Engineer: The site on HxsD, a bacterial His-Xaa-Ser system protein, mixes valine-rich strands with acidic and basic side chains, flanked by loops and a helix. How does a nanobody cover the greasy parts without leaving the polar groups unsatisfied?

The target is: MTTSMSDVVVVFSASVQSLGALQEAAYRLIGQASCHIDESDGRYVCRLSPSHLQIDGDELRTHFLNLVTDENLREKVGRETGRLRDVIVALAFGSLAERE

The starting nanobody is: EVQLVESGGGLVQAGGSLRLFCAASGFTVSDYPMSWLRQAPGKRREWVALIASDGFIGYADSVKDRFTISRDNAKNTVSLQMNSLKPEDTAIYFCARSYTEGGIVFSDESDYWGQGTQVTVSS

A model of the two together, with the target as the first chain:
Amino acid sequence: MTTSMSDVVVVFSASVQSLGALQEAAYRLIGQASCHIDESDGRYVCRLSPSHLQIDGDELRTHFLNLVTDENLREKVGRETGRLRDVIVALAFGSLAERE
Amino acid sequence: EVQLVESGGGLVQAGGSLRLFCAASGFTVSDYPMSWLRQAPGKRREWVALIASDGFIGYADSVKDRFTISRDNAKNTVSLQMNSLKPEDTAIYFCARSYTEGGIVFSDESDYWGQGTQVTVSS
Repeated sequence: MTTSMSDVVVVFSASVQSLGALQEAAYRLIGQASCHIDESDGRYVCRLSPSHLQIDGDELRTHFLNLVTDENLREKVGRETGRLRDVIVALAFGSLAERE
Repeated sequence: EVQLVESGGGLVQAGGSLRLFCAASGFTVSDYPMSWLRQAPGKRREWVALIASDGFIGYADSVKDRFTISRDNAKNTVSLQMNSLKPEDTAIYFCARSYTEGGIVFSDESDYWGQGTQVTVSS
């Protein structure tokens, strides 16, 4: 069973996973691993190289996936907040224009 | 019973070529993502190439444009054509059925491994 420590390689579909979230998740792992993200044929290939031999690959993988999930949520909230802000601004300007 | 058996390794001069084969039994190779990995003495196991069930192919930067992964569904095998071999390619090469979860492929993680085949590239 036991495999030697290896780089963590995770492949995402670009149609459902943004590059931005992957880049942000990878950045938050600085100090634990370096990350190289390649795009090929509609996929993102994420290769995480642990910085130290003591870093468990399974724990690194789980941590990365949790960070990706968190960054995906941040992007969703950012889009929804921006849309609301745009609506509020449009309503304010429309109301002001009607008053003269 | 799931088994993977690698073959085709050997000694070759730098600049030469080798073709590795991975014979699978107990499952259909086209139904799973399949990977090649390699491990040199004293080094971490390194991902080399992936062929996914839908035909997506990925390579490590160190082997891109020199290595080609392919699948023969009639023979239930996966192959790795290795061209322009360098001494740095010297390693035991393993075939693996890659782990998947939630539509995400983990090319470095496998449910099943072969025993490996030695490739030695001399200068």

Analyst: We can compare variants in rounds, each built on the best design so far, the incumbent. All structures and outcomes here are computed, with nothing measured. Numbering is sequential along each chain and follows no antibody scheme, and edited residues always belong to the binder.

Engineer: The first round is Ser107Ala+Asp108Asn, in CDR3. What happens?

Analyst: The start has no reliable bound pose, so the old residues have no contacts to describe. The pair brings a large predicted gain and becomes the incumbent. Ala107 lies against target Val9, their backbones hydrogen bonded, while Asn108 touches Val9 and bonds to the backbone of target Asp7. Removing a negative charge near Asp7 may help, as may a less polar neighbor for the valine, but neither edit can take the credit alone.

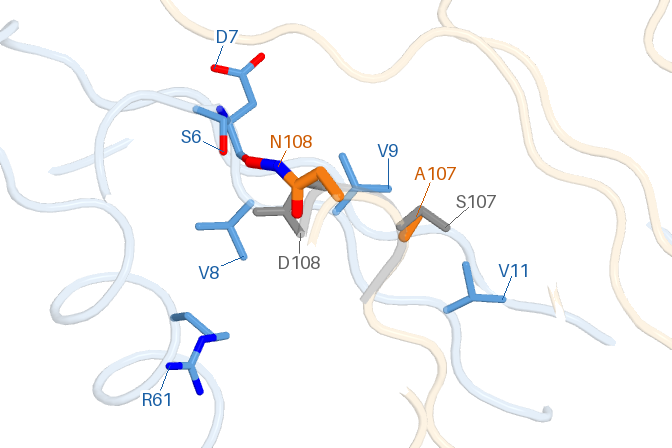
Ser107Ala+Asp108Asn near target Asp7 and Val9, with old side chains in gray, new ones in orange and target residues in blue. In every panel, a dashed line is a polar contact in that particular model; some don't hold up in repeat predictions, and the text doesn't count them.

Engineer: What about Asn108Phe+Glu109Ser?

Analyst: Asn108 has the contacts just described, and Glu109 forms a salt bridge with target Arg61, though it also sits near the like charge of target Asp58. The variant is expected to be a weaker binder, so the incumbent stays. Phe108 rests on target Thr3 and Ser6, and Ser109 finds no lasting partner. New contacts appear elsewhere, including binder Tyr99 with Arg61, but apparently do not repay the lost polar interactions.

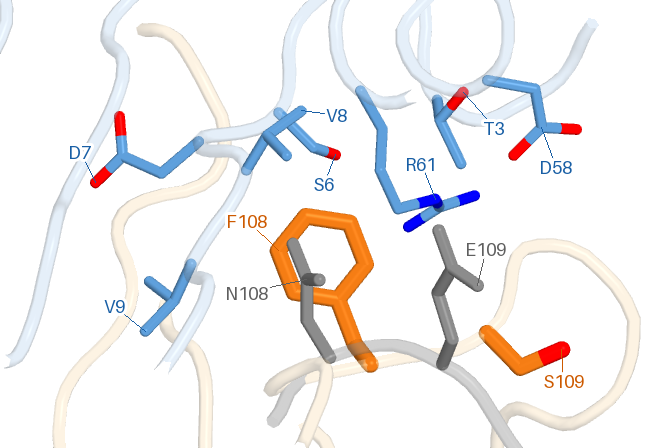
Asn108Phe+Glu109Ser with target Thr3, Ser6, Asp7, Asp58 and Arg61.

Engineer: How does Asp54Ser+Phe106Asn fare?

Analyst: Asp54, in CDR2, pairs with target Arg43, and Phe106, in CDR3, nestles against target Val10, Arg61 and Leu65. The predicted loss is large, and no dependable pose remains. A salt bridge and a hydrophobic contact go together, so either or both could be responsible.

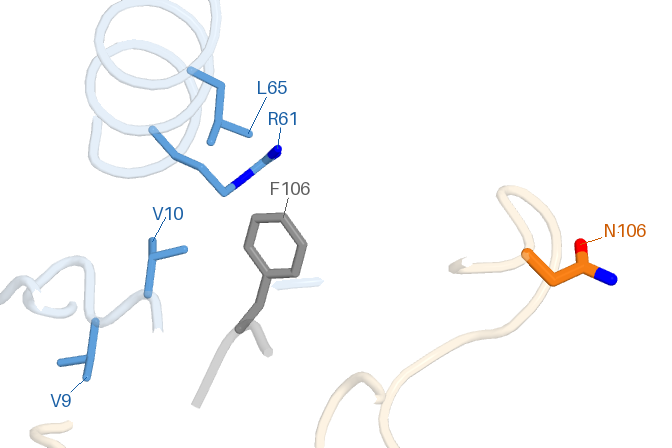
Phe106Asn laid onto the incumbent's pose, beside target Val10, Arg61 and Leu65.

Engineer: And Asn108Arg?

Analyst: This replaces the amide that reaches the target's Asp7 backbone and Val9. It is expected to reduce affinity sharply, and the nanobody can no longer be placed with confidence. A positive charge near Asp7 might look attractive, but the existing bond is to the backbone, and arginine is probably too long to reproduce it.

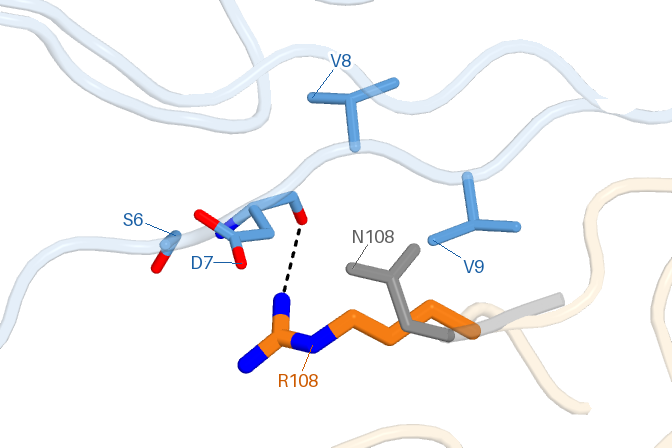
Asn108Arg next to target Ser6, Asp7, Val8 and Val9.

Engineer: Next is Asp54Leu+Gly103Tyr.

Analyst: Asp54 holds target Arg43, while Gly103 in CDR3 only grazes target Val11. This is expected to be a much weaker binder, with no settled pose. Leucine cannot pair with a charge, and tyrosine may crowd or stiffen the loop, though the effects cannot be separated.

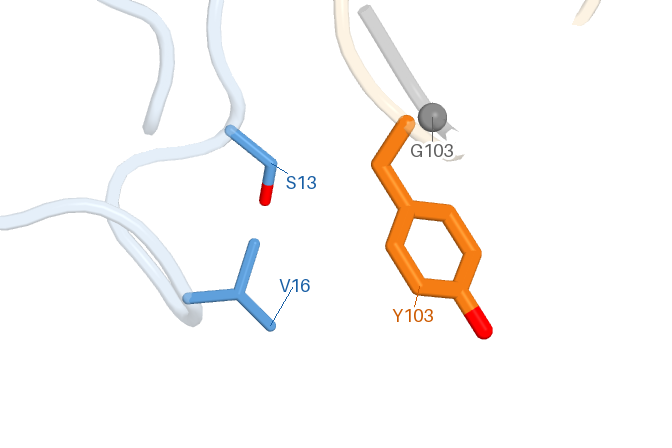
Gly103Tyr laid onto the incumbent's pose, near target Ser13 and Val16.

Engineer: What does Ile104Val do?

Analyst: Ile104, in CDR3, leans on target Phe12. Predicted affinity is essentially unchanged, and the incumbent keeps isoleucine. Valine still reaches Phe12, although neighboring binder Val105 stops packing against target Val11. A slightly shorter branched side chain seems sufficient.

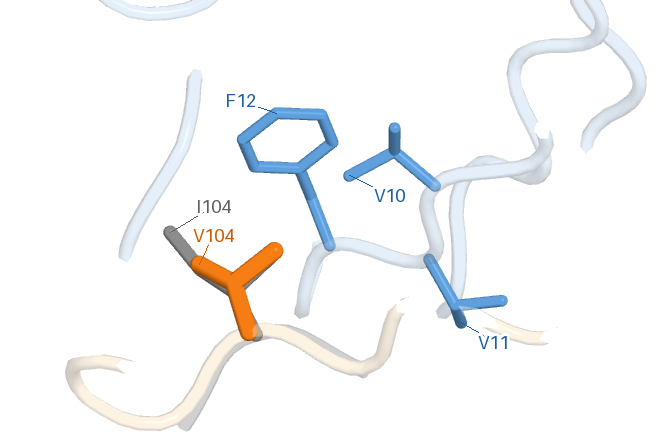
Ile104Val with target Val10, Val11 and Phe12.

Engineer: And Ala107Val?

Analyst: Ala107 touches target Val9 and pairs with its backbone. The result is a predicted loss, so alanine stays. Valine keeps both interactions, but binder Asn108 loses its contact with Val9. The extra bulk may nudge that neighbor out of place.

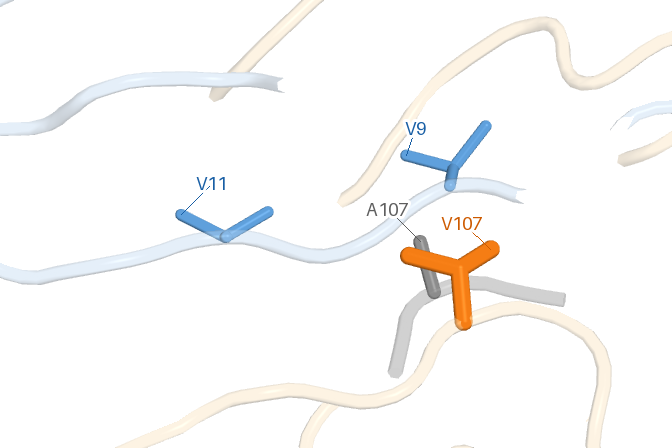
Ala107Val beside target Val9 and Val11.

Engineer: What comes of Asp54Tyr?

Analyst: The aspartate's partner is target Arg43, and this edit is expected to reduce affinity greatly. No credible pose emerges. With nothing else changed, position 54 accounts for the result, probably because an aromatic ring cannot replace the charge pairing, though its size may also matter.

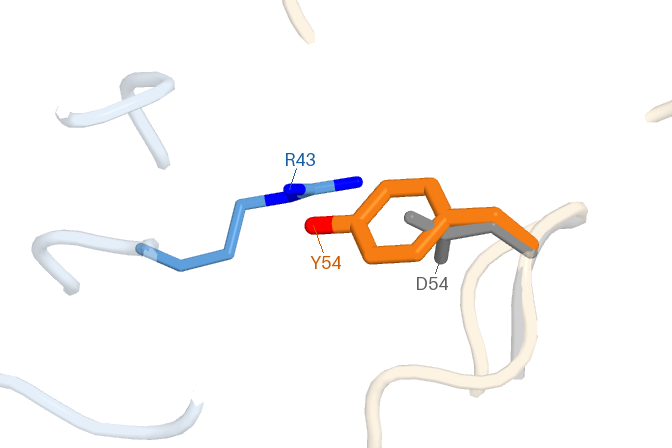
Asp54Tyr laid onto the incumbent's pose, with target Arg43.

Engineer: Nearby in CDR2, what about Phe56Trp?

Analyst: Phe56 covers target Ser40, Asp41, Arg43 and Val45. Tryptophan is expected to enhance affinity, and this variant becomes the incumbent. It still lies against Asp41, Arg43 and Val45, extends to target Val11 and hydrogen bonds to the Ser40 backbone. Binder Val105 gives up its packing against Val11, but the broader ring and its NH donor plausibly outweigh that.

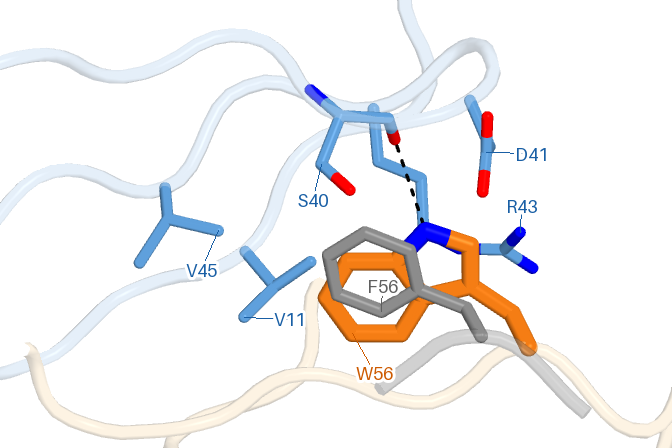
Phe56Trp among target Val11, Ser40, Asp41, Arg43 and Val45.

Engineer: Then comes Trp56Tyr+Ile104Phe.

Analyst: Trp56 spans that patch, and Ile104 meets target Phe12. Together the edits give a large predicted loss, leaving no trustworthy pose. One side chain shrinks as the other grows, and this round cannot tell which matters more.

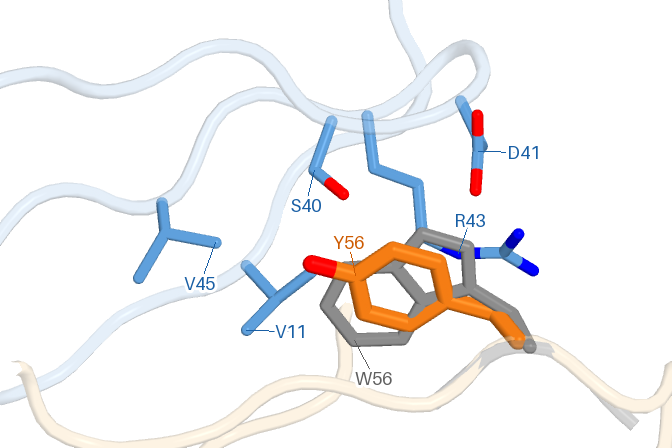
Trp56Tyr laid onto the incumbent's pose, near target Val11, Ser40 and Arg43.

Engineer: How about Trp56Phe+Asn108Gln?

Analyst: Both old residues bond to the target's backbone, Trp56 at Ser40 and Asn108 at Asp7. The variant is expected to be a far weaker binder, and its placement is uncertain. It differs from the first round's design only by Gln108, which points to that edit for the lost pose. Even the same amide on a longer stalk seems to fit badly.

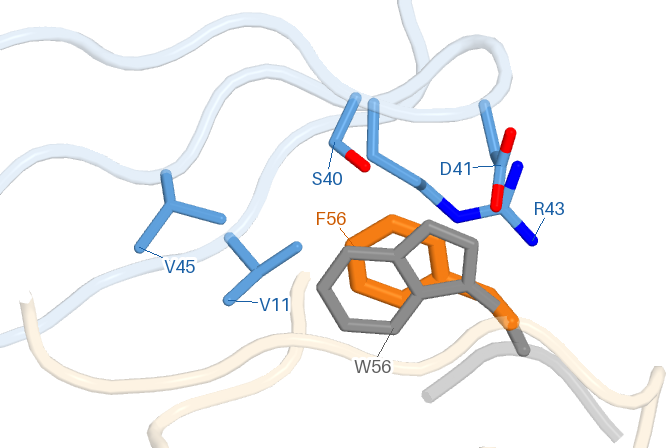
Trp56Phe with target Val11, Ser40, Asp41, Arg43 and Val45.

Engineer: What does Asp54Tyr do now that the binder carries Trp56?

Analyst: It again removes the carboxylate facing target Arg43, and again the predicted loss is large, with no reliable pose. The tryptophan apparently cannot compensate for the missing salt bridge.

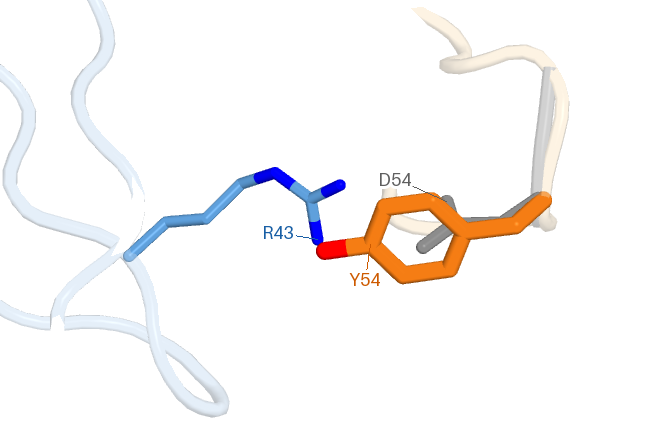
Asp54Tyr laid onto the incumbent's pose, beside target Arg43.

Engineer: And Ile104Tyr+Ala107Asp?

Analyst: These residues sit along one target strand, Ile104 at Phe12 and Ala107 at Val9. The pair is expected to reduce affinity severely, and no clear binding mode survives. A charge against valine is likely costly and the tyrosine may be too big, but their shares are unknown.

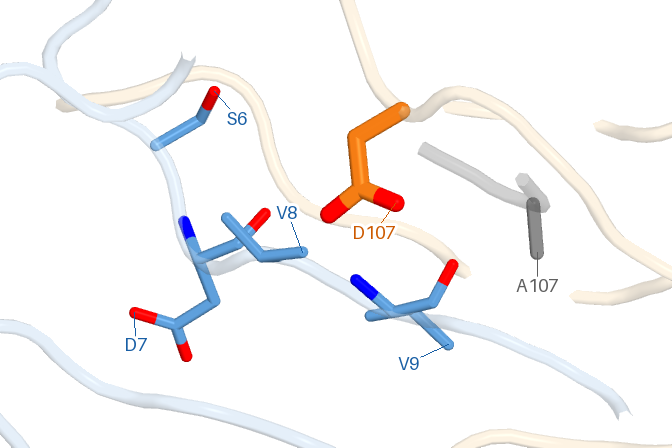
Ala107Asp laid onto the incumbent's pose, near target Asp7, Val8 and Val9.

Engineer: What about Trp56Tyr by itself?

Analyst: Trp56 touches target Val11, Asp41, Arg43 and Val45 and bonds to Ser40. Tyrosine brings a predicted loss, so the incumbent stands. It retains only Asp41 and Arg43, giving up the valines and the backbone bond. Since phenylalanine does reach Val45, the hydroxyl may be shifting the ring away from the hydrophobic part of the patch.

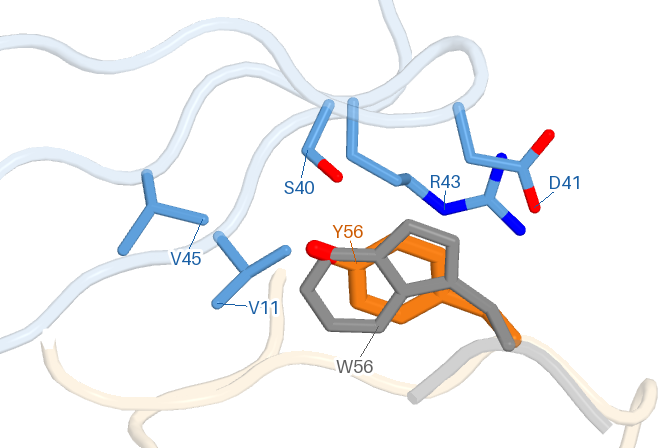
Trp56Tyr among target Val11, Ser40, Asp41, Arg43 and Val45.

Engineer: How does Asp54Thr+Ile57Ala turn out?

Analyst: Both are in CDR2, where Asp54 pairs with target Arg43 and Ile57 just brushes target Ser40. This is expected to be a much weaker binder, without a convincing pose. That matches every other replacement of Asp54, suggesting that the charge matters, although Ile57Ala may contribute.

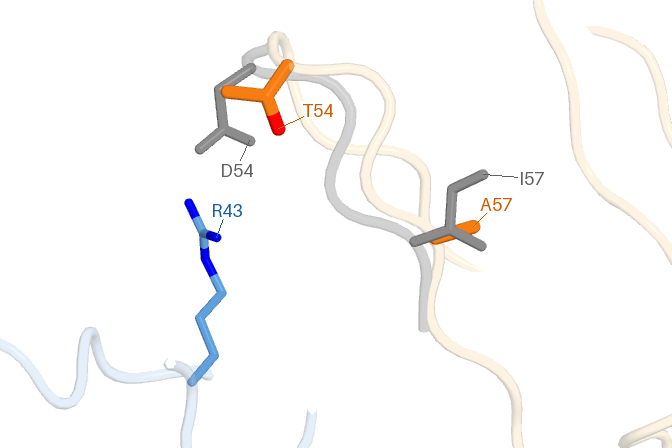
Asp54Thr+Ile57Ala laid onto the incumbent's pose, with target Arg43.

Engineer: What happens with Asn108Gly?

Analyst: Asn108 contacts the target's Asp7 backbone and Val9, and removing its side chain is expected to reduce affinity. Gly108 makes no persistent contact. In the binder's framework, Arg44 leaves target Ser6 while Arg45 gains a backbone bond to Asp7. Glycine may cost less than arginine or glutamine because it leaves no long side chain to accommodate.

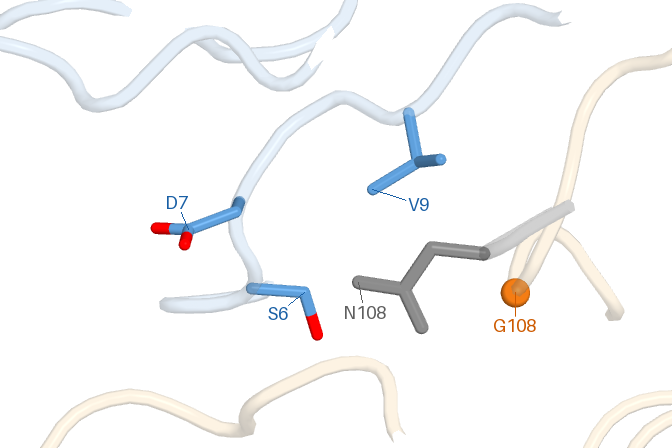
Asn108Gly near target Ser6, Asp7 and Val9.

Engineer: And Ile104Phe by itself?

Analyst: Ile104 rests against target Phe12. The edit gives a large predicted loss. Yet Phe104 keeps Phe12 and adds target Leu65, binder Tyr99 and Glu101 engage target Arg61, and binder Phe106 reaches target Val8. The contacts do not explain this outcome, and they show that touching more of the target need not improve a design.

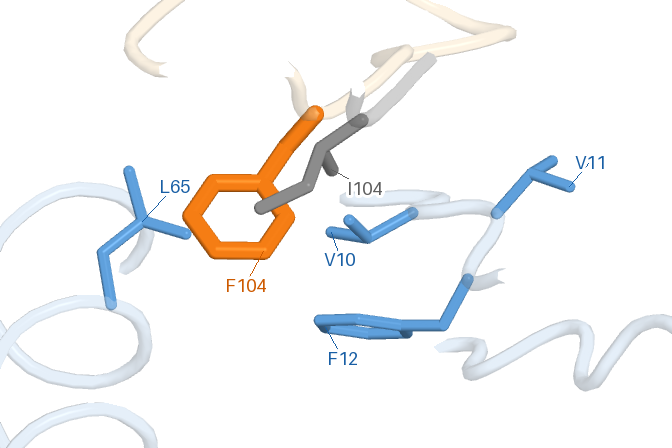
Ile104Phe with target Val10, Val11, Phe12 and Leu65.

Engineer: What about Trp56Phe+Ser98Gly?

Analyst: Trp56 covers the patch around target Arg43 and bonds to the Ser40 backbone, while Ser98 in CDR3 has no stable contact with the target. The variant is expected to be a stronger binder and becomes the incumbent. Phe56 touches target Val11, Ser40, Asp41, Arg43 and Val45, and Gly98 still has no partner. The binder's framework gains hydrogen bonds through its backbone, from Arg45 to target Met5 and Asp7 and from Trp47 to Asp7. Meanwhile binder Arg44 leaves target Ser6, and Asn108 loses its Asp7 and Val9 contacts.

Only Gly98 distinguishes this variant from the first round's design, which ranks below the Trp56 version, so the glycine appears responsible. It may let CDR3 settle differently and bring the framework closer to the target.

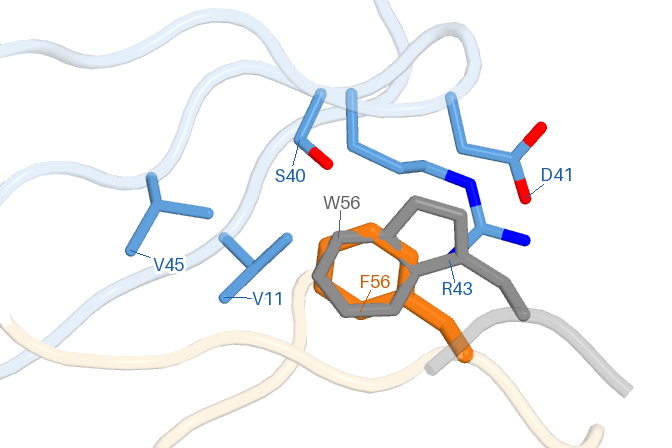
Trp56Phe beside target Val11, Ser40, Asp41, Arg43 and Val45.

Engineer: Which design is best overall?

Analyst: That one, carrying Ser98Gly+Ser107Ala+Asp108Asn, with a large predicted gain over the start and a confidently modelled interface.

Its sequence is: EVQLVESGGGLVQAGGSLRLFCAASGFTVSDYPMSWLRQAPGKRREWVALIASDGFIGYADSVKDRFTISRDNAKNTVSLQMNSLKPEDTAIYFCARGYTEGGIVFANESDYWGQGTQVTVSS

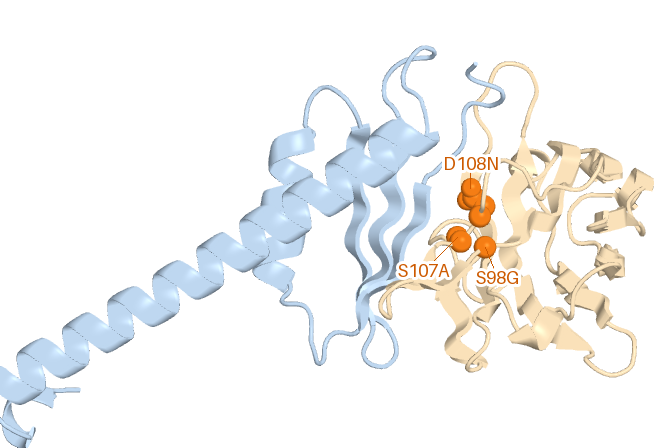
The whole final complex, with the target in pale blue, the binder in pale orange and side chains that differ from the start as orange spheres.

Engineer: So what does this target want from a binder?

Analyst: The predictions favor a CDR3 that runs along the target's strand, with binder Val105 and Ala107 pairing backbone to backbone with target Val11 and Val9. They favor a small side chain at 107, isoleucine or valine at 104 against target Phe12, and Phe106 against target Val10, Arg61 and Leu65, though Phe106 is never changed alone. Glycine is preferred at 98. Asparagine does best of the residues tried at 108, even though its contacts fade in the final model.

In CDR2, they favor Asp54 opposite target Arg43 and phenylalanine or tryptophan at 56, with tryptophan untested alongside Gly98. The unedited framework also contributes: binder Arg44 and Lys64 form salt bridges with target Asp7 and Asp38, binder Arg45 pairs with the target's N-terminal backbone, and binder Trp47 covers target Val9 and Val45.

The predictions argue against replacing Asp54, placing an aromatic ring at 104 or tyrosine at 56, adding bulk at 107, and lengthening or removing the side chain at 108.